A nanobody against a Y4mF family transcriptional regulator

The site on this Actinomycetaceae Y4mF family transcriptional regulator posed a problem of mixed chemistry. Its helices and loops set leucines, alanines and a tyrosine beside glutamates, a lysine and exposed backbone. A binder had to cover the nonpolar surface without burying polar groups that lacked a partner.

Target sequence: MNALNGNMPPNNLASDRANDSTSGQFPLPTAQIGGVIKTARKEYGLTQQQLAELAGVSDRTVRTLEQGGLGPTLRSLLAVTGTLGLKVEVANR

Starting nanobody (VHH) sequence: DVQLVESGGGLVQAGGSLRLSCAASGFDFDDELMYWGRQAPGKGREWVSGIRSEKNNKAYASSVKGRFTISRDNAKNTLYLQMNNLKPEDTALYYCVKPGGDGTIVEFSFRGFKYWGQGTQVTVSS

Predicted starting complex, target first:
């Protein structure tokens, strides 16, 4: 049995496609990262406030990160993604 | 390999208390985020409580706040859930959960895994 929020295997419907309209440039990651954070939070069944309490940040910080905002610090991003068990990595394309 | 073994479940009357334990192995338990979840018969899984450190960074589902207390003993690699003032709606199989591990943002797609134990049954009679 997988985690409390997810019985289903990891399944990202967009993950196997090469049809991304921005191929050949570095992507602008903030909205995409925000979406991943929101999806992971919801899979755990957490409210934004609960995630903020676990990560040691404000609920506004969580909300801004999920919306792809640029205001939060890298420290805050790493605290929130780490709370969700997510790694943030830099990779070549 | 990550192993999580829950214990301490049982049958208890409403208003009673139980303390669940989760023995963890196969990873560096210190400062690892840990959660408790539960699944009642015929219902989906519910997140119950989480903890990042022994002293702070704890959170609770609204249904259990004020009644349940999460804690950890890093020297014993053990996660705890103290459940007080139990109600029949708390009847469920309780799991401890280690989030993440291999969760990675790769080209901005989510690939994550979670580890959990087999669970310990809590039954609250009226």
């Amino acid at each position: 049995m997988n985690a409390l929020n997810g019985n289903m295997p990891p399944n990202n419907l967009a993950s196997d496609r090469a049809n991304d309209s921005t191929s050949g440039q570095f992507p602008l990651p903030t909205a995409q990262i925000g979406g991943v954070i929101k999806t992971a939070r919801k899979e755990y069944g957490l409210t934004q406030q609960q995630l903020a309490e676990l990560a040691g940040v404000s609920d506004r910080t969580v909300r801004t990160l999920e919306q792809g905002g640029l205001g939060p610090t890298l420290r805050s991003l790493l605290a929130v993604t780490g709370t969700l068990g997510l790694k943030v990595e830099v990779a070549n394309r | 390999d990550v192993q999580l073994v829950e214990s301490g479940g049982g049958l208890v009357q409403a208003g009673g208390s139980l303390r669940l334990s989760c023995a963890a192995s196969g990873f560096d338990f210190d400062d690892e985020l840990m959660y408790w979840g539960r699944q009642a018969p015929g219902k989906g899984r519910e997140w119950v409580s989480g903890i990042r450190s022994e002293k702070n960074n704890k959170a609770y589902a609204s249904s259990v706040k004020g009644r349940f207390t999460i804690s950890r003993d890093n020297a014993k690699n053990t996660l705890y859930l103290q459940m007080n003032n139990l109600k029949p709606e708390d009847t469920a199989l309780y799991y401890c959960v280690k989030p993440g591990g291999d969760g990675t943002i790769v080209e901005f797609s989510f690939r994550g895994f979670k580890y959990w134990g087999q669970g310990t049954q809590v039954t609250v009679s009226s």

The binding outcomes rested on predicted structures, and both were computed, not measured. Residues were numbered sequentially along each chain, not by an antibody scheme. A script chose the mutations, applying each set to the best binder so far, called the working design.

In the starting model, the binder's CDR1 lay against target Y44 and T83, while CDR2 and nearby framework residues covered target L46, Q50, E53 and L54. CDR3 reached target P10, Q32, I33, A40, E43, Y44 and L86.

Mutant 1. Y35R replaced a CDR1 tyrosine that rested on target Y44 and hydrogen-bonded to the backbone of target T83. The predicted interface was about as good as that of the working design, which stayed unchanged. The mutant could not be placed reliably on the target, so there were no contacts to explain why arginine was tolerated.

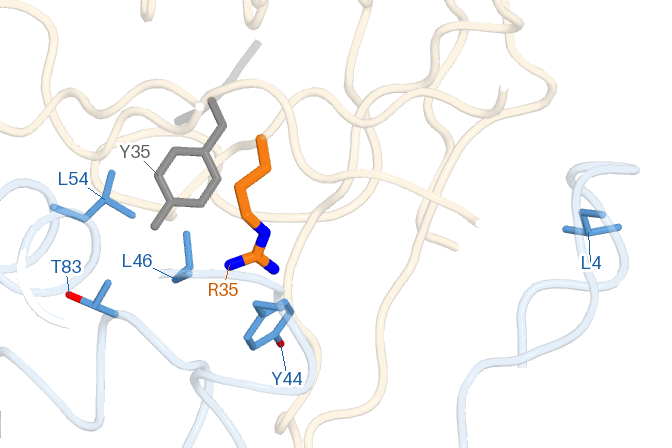
Y35R with target L4, Y44, L46, L54 and T83, showing the old side chain in gray, the new one in orange and target residues in blue. The close-ups each come from a single predicted structure, whose polar contacts are dashed; the description keeps to bonds found in a majority of the models.

Mutant 2. G112F put an aromatic ring on a CDR3 glycine that only grazed target P10. It yielded a binder predicted to be equivalent to the working design and was not kept. In a shifted pose, F112 lay against target T39, A40 and L86, while binder L33 gained contact with target L54 and binder K114 engaged target E43 more closely. Binder F110 lost target A40, so the new ring may partly have taken over existing packing.

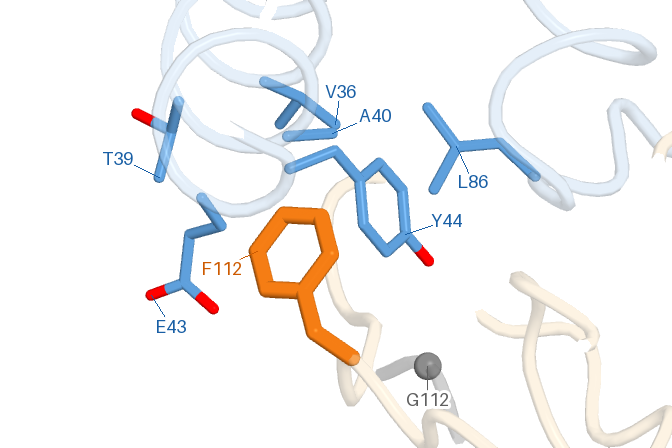
G112F with target V36, T39, A40, E43, Y44 and L86.

Mutant 3. K114Y removed a CDR3 lysine that formed a salt bridge with target E43 and leaned on target Y44. With this mutation, the modelled binder appeared to bind about as tightly, and the lysine was retained. No dependable pose emerged. Since tyrosine carries no positive charge, the salt bridge was probably dispensable or replaceable.

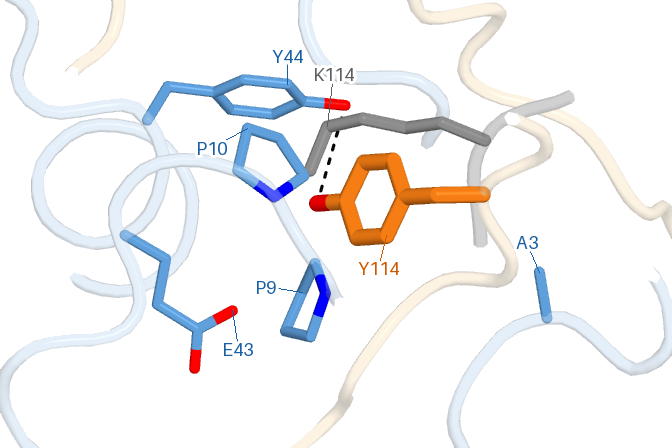
K114Y with target A3, P9, P10, E43 and Y44.

Mutant 4. Y35F+N57S+G101D altered all three CDRs. Binder Y35 had contacted target Y44 and the T83 backbone, binder N57 had bonded to the target E53 backbone and touched L54, and binder G101 had skimmed target G85 and K87. The predicted change in binding was negligible, and the set was dropped. The pose moved, with F35 still on target Y44 and S57 on target L54, but neither kept its hydrogen bond. New bonds from the D101 backbone to target K87 and from binder R52 to target T83 may have compensated.

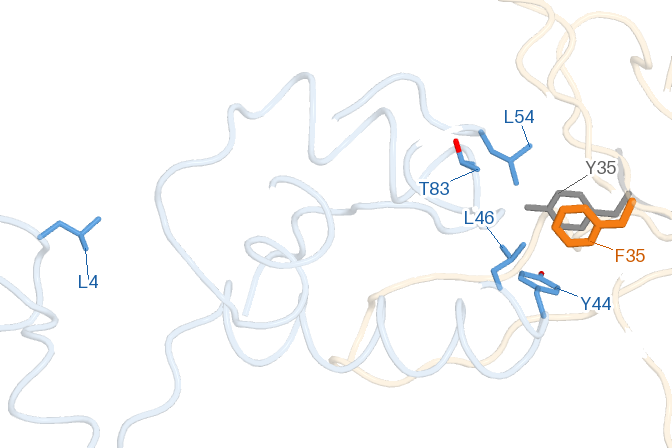
Y35F with target L4, Y44, L46, L54 and T83.

Mutant 5. G103D added a carboxylate at a CDR3 glycine on the fringe of target L86 and K87. The computed interface likely equalled that of the working design, so the mutation was not adopted. D103 formed a salt bridge with target K87. Such pairs often barely repay the cost of shedding water, which could explain the lack of gain.

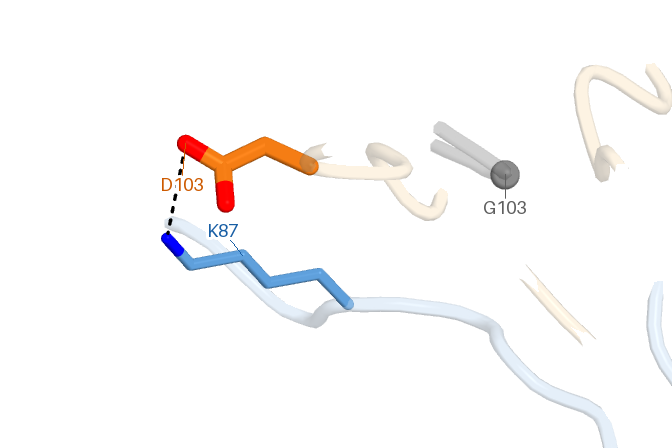
G103D with target K87, the old binder superimposed on the new pose.

Mutant 6. R52I exchanged a CDR2 arginine, hydrogen-bonded to the backbone of target L54, for a branched hydrocarbon. This gave a binder of similar predicted strength, and the working design stood. I52 settled against target L54 and T83 in an altered pose, while binder N57 lost its bond to target E53. Nonpolar packing seemed to offset the lost hydrogen bonds.

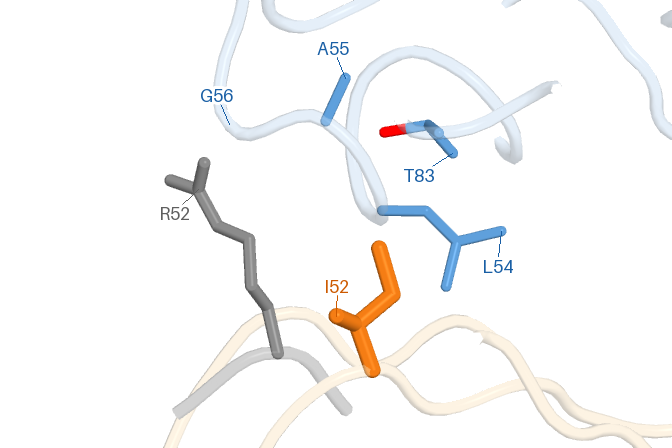
R52I with target L54, A55, G56 and T83.

Mutant 7. L33V+I51P+R52S changed a CDR1 leucine resting on target T83, a CDR2 isoleucine brushing target L54, and the arginine bonded to that residue's backbone. With these mutations, the binder was predicted to bind less tightly, and they were not kept. Its pose was uncertain. Proline may have disturbed the strand leading into CDR2, but this mutant could not separate the three effects.

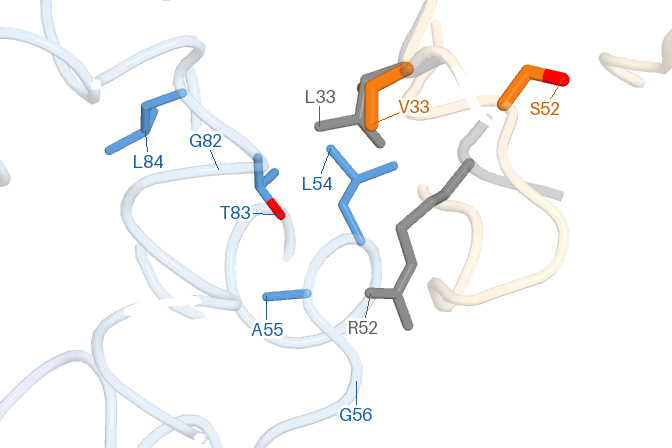
L33V and R52S, overlaid on the earlier design's pose, with target L54, A55, G56, G82, T83 and L84.

Mutant 8. G50Y+G100L+F110E enlarged two glycines, one in CDR2 close to target L54 and one in CDR3 close to target Y44 and G85. It also replaced a CDR3 phenylalanine lying on target A40 and L86. Predicted binding decreased, and the set was discarded. No trustworthy pose was available. Crowding at either glycine and a charge facing nonpolar surface were both plausible causes.

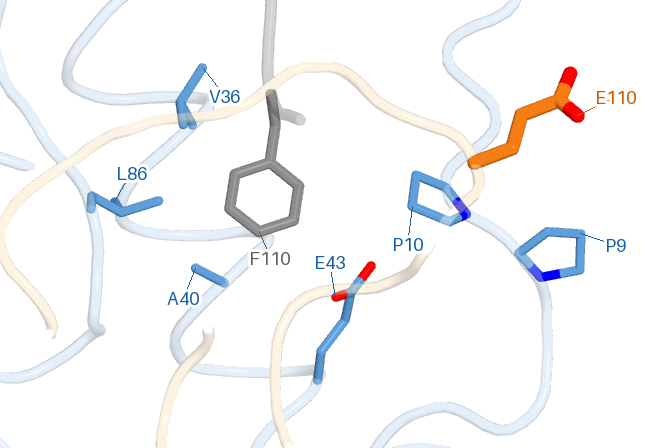
F110E, overlaid on the earlier design's pose, with target P9, P10, V36, A40, E43 and L86.

Mutant 9. G50R placed a long, charged side chain at the CDR2 glycine that lightly touched target L54. The predicted interface was poorer than that of the working design, so glycine stayed. The pose was unresolved. Both mutants with a large residue here had fared worse, suggesting little room between this strand and the target helix.

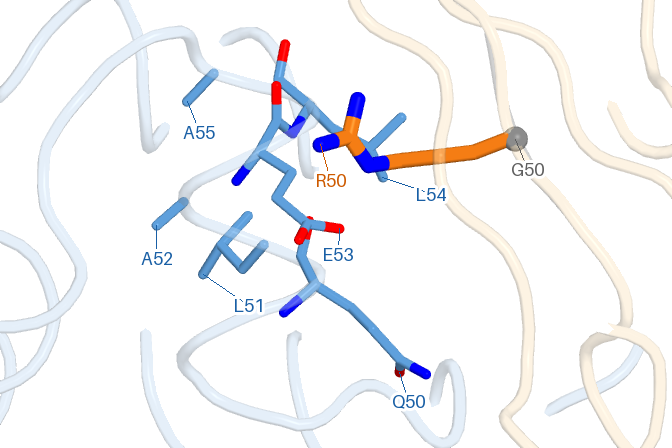
G50R, overlaid on the earlier design's pose, with target Q50 through A55.

Mutant 10. Y35P+A59Y+T104R replaced the CDR1 tyrosine contacting target Y44 and T83, a CDR2 alanine seated on target Q50 and L54, and a CDR3 threonine just reaching target E89. The combination yielded a looser binder in the prediction and was set aside. Without a reliable pose, the cause remained open. Proline could have broken strand hydrogen bonding, or tyrosine could have overfilled the alanine's space.

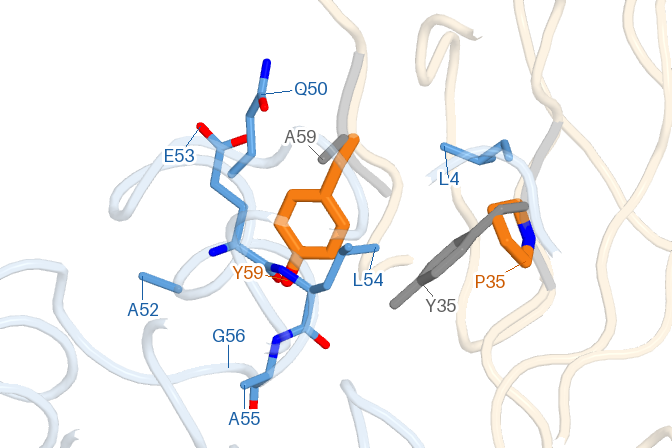
A59Y and Y35P, overlaid on the earlier design's pose, with target L4, Q50 and A52 through G56.

Mutant 11. G100E introduced an acid at the CDR3 glycine bordering target Y44 and G85. With it, the binder was expected to bind about as tightly, and the working design was unchanged. The glutamate could not be located with confidence, but the result suggested that glycine was not essential in this background.

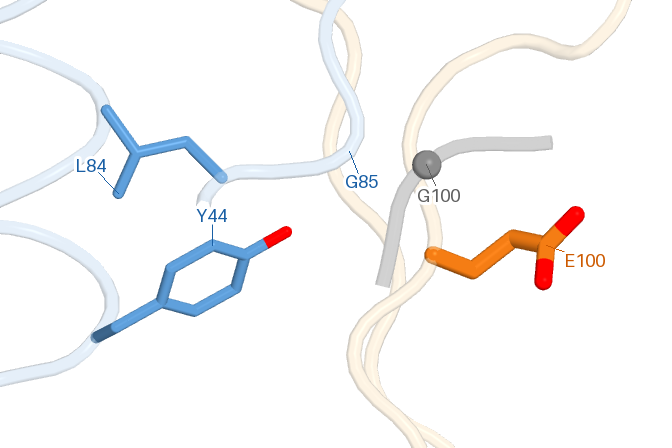
G100E with target Y44, L84 and G85.

Mutant 12. K114T substituted a short, neutral residue for the CDR3 lysine that paired with target E43 and lay along target Y44. Computed binding showed no clear change, and the mutation was not kept. After a shift in pose, T114 made only glancing contact with target G6, N7, M8 and G85, and binder F110 left target L86. As with K114Y, the salt bridge appeared to matter little.

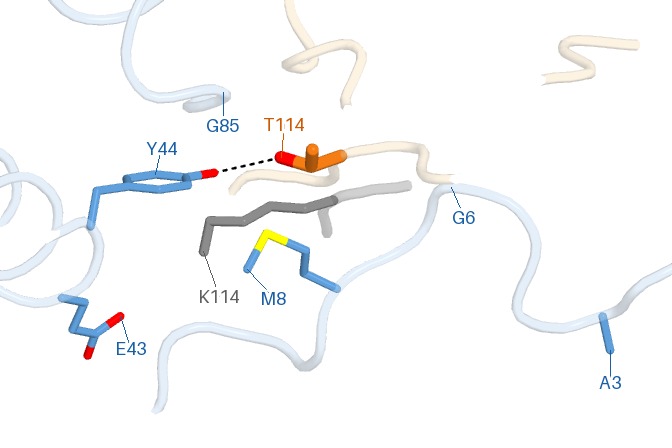
K114T with target A3, G6, M8, E43, Y44 and G85.

Mutant 13. K58T+D102R+S109P changed three peripheral residues. In CDR2, K58 had grazed target E53 and L54. In CDR3, D102 had grazed target K87, and S109 had no consistent contact. The predicted interface was better, and this mutant became the working design. T58 remained marginal, R102 had no steady partner, and P109 only brushed target V36. The pose shifted, separating binder F108 from target I33 and binder F110 from target A40. These contacts did not explain the gain. Proline may have stiffened CDR3, but none of the mutations was tested alone.

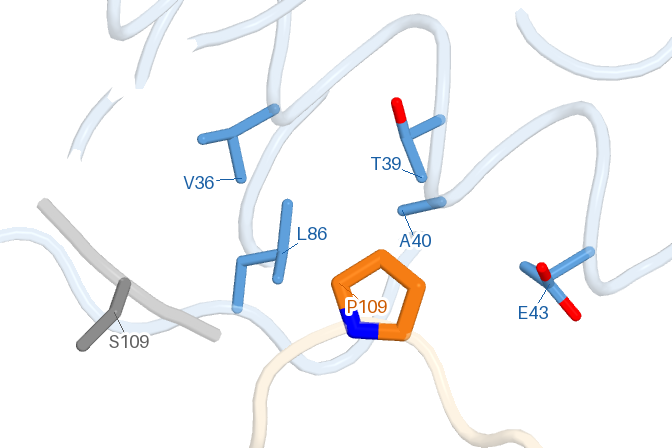
S109P with target V36, T39, A40, E43 and L86, the old binder superimposed on the new pose.

Mutant 14. L33V shortened the CDR1 leucine resting on target T83. Applied to the new working design, it yielded a far tighter predicted binder and was carried forward. V33 still lay on target T83, but the pose changed, so the smaller, beta-branched side chain may have let the surrounding surfaces fit better. In mutant 7, any such benefit might have been masked by I51P+R52S, or might have required the mutations adopted since.

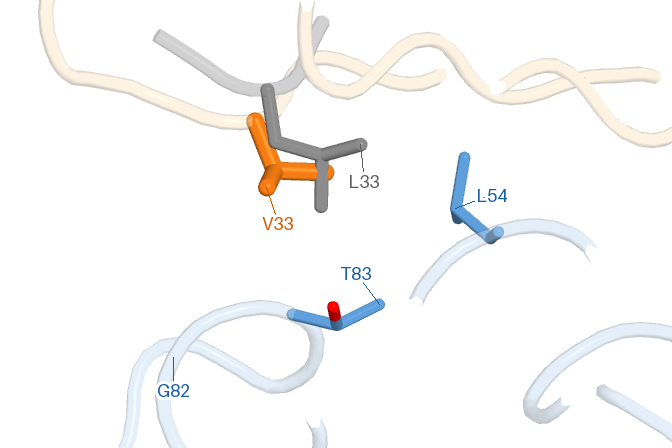
L33V with target L54, G82 and T83.

Mutant 15. P99L replaced the CDR3 proline that sat against target Y44. With leucine, the modelled binder appeared to bind far less tightly, and proline was retained. L99 reached target L84 and G85 as well as Y44, but the hydrogen bond between the backbone of binder G100 and target Y44, present in the working design, disappeared. Proline probably held the loop in a shape that the added packing could not make up for.

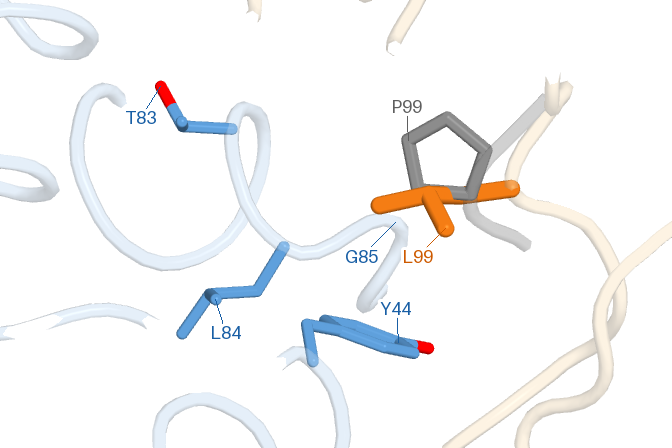
P99L with target Y44, T83, L84 and G85.

Mutant 16. T104I put a nonpolar residue in place of a CDR3 threonine that by now had no persistent target contact. Predicted binding fell, and the mutation was rejected. I104 scarcely reached target K87, and in the shifted pose binder V106 gained packing with target L86. The contacts offered no clear explanation, although isoleucine may have altered the loop's preferred shape.

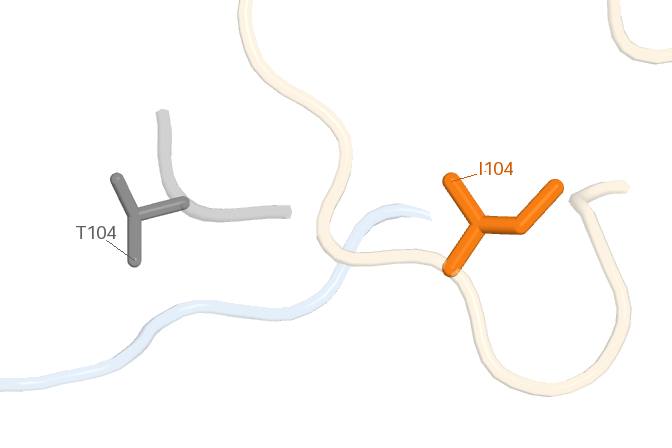
T104I, the old binder superimposed on the new pose, with no target residue near enough to draw.

Mutant 17. N57R+P99L+T104I changed a CDR2 asparagine loosely bordering target E53 through G56, the proline on target Y44, and the unengaged CDR3 threonine. The computed interface was far worse than that of the working design, which was kept. R57 lay against target L54 and G56, L99 covered target Y44, L84 and G85, and I104 skimmed target L86, K87 and E89. The pose moved, and binder G100 again lost its bond to target Y44. Given its effect alone, P99L was probably the main cause, while the contribution of N57R remained unknown.

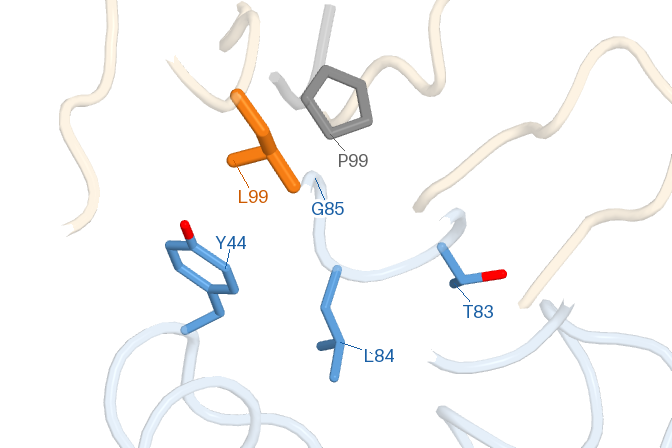
P99L within the triple mutant, with target Y44, T83, L84 and G85.

The best design overall was mutant 14, carrying L33V+K58T+D102R+S109P. It was predicted to bind far better than the starting nanobody, with moderate confidence in its modelled interface.

Final sequence: DVQLVESGGGLVQAGGSLRLSCAASGFDFDDEVMYWGRQAPGKGREWVSGIRSEKNNTAYASSVKGRFTISRDNAKNTLYLQMNNLKPEDTALYYCVKPGGRGTIVEFPFRGFKYWGQGTQVTVSS

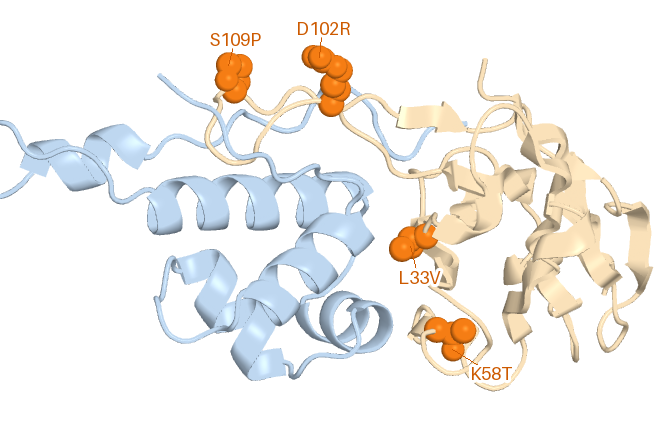
The whole final complex, with the target in pale blue, the binder in pale orange and side chains that differ from the start as orange spheres.

The predictions favored a compact interface around target Y44, L46, Q50, L54, A55 and T83. The clearest preferences in the final background were valine over leucine at binder position 33, against target T83, and proline at position 99, against target Y44, with the neighboring G100 backbone hydrogen-bonded to that tyrosine. Binder W47 covered target L46 and Q50, the small binder A59 fitted against target Q50 and L54, and the backbone of binder Y60 bonded to target Q50, although none of these was varied alone.

Binder Y35 contacted target Y44, L54 and the T83 backbone, and binder R52 engaged target A55. Both had seemed adaptable in the starting background, accepting arginine and isoleucine respectively. K58T+D102R+S109P was supported only as a set.

The predictions argued against bulk at binder position 50, leucine at 99 and isoleucine at 104, and more tentatively against proline at 35 or 51. Adding a salt bridge to target K87 or removing the one to target E43 made little predicted difference. On balance, the models favored close fit and a preserved loop shape over larger side chains that simply touched more of the target.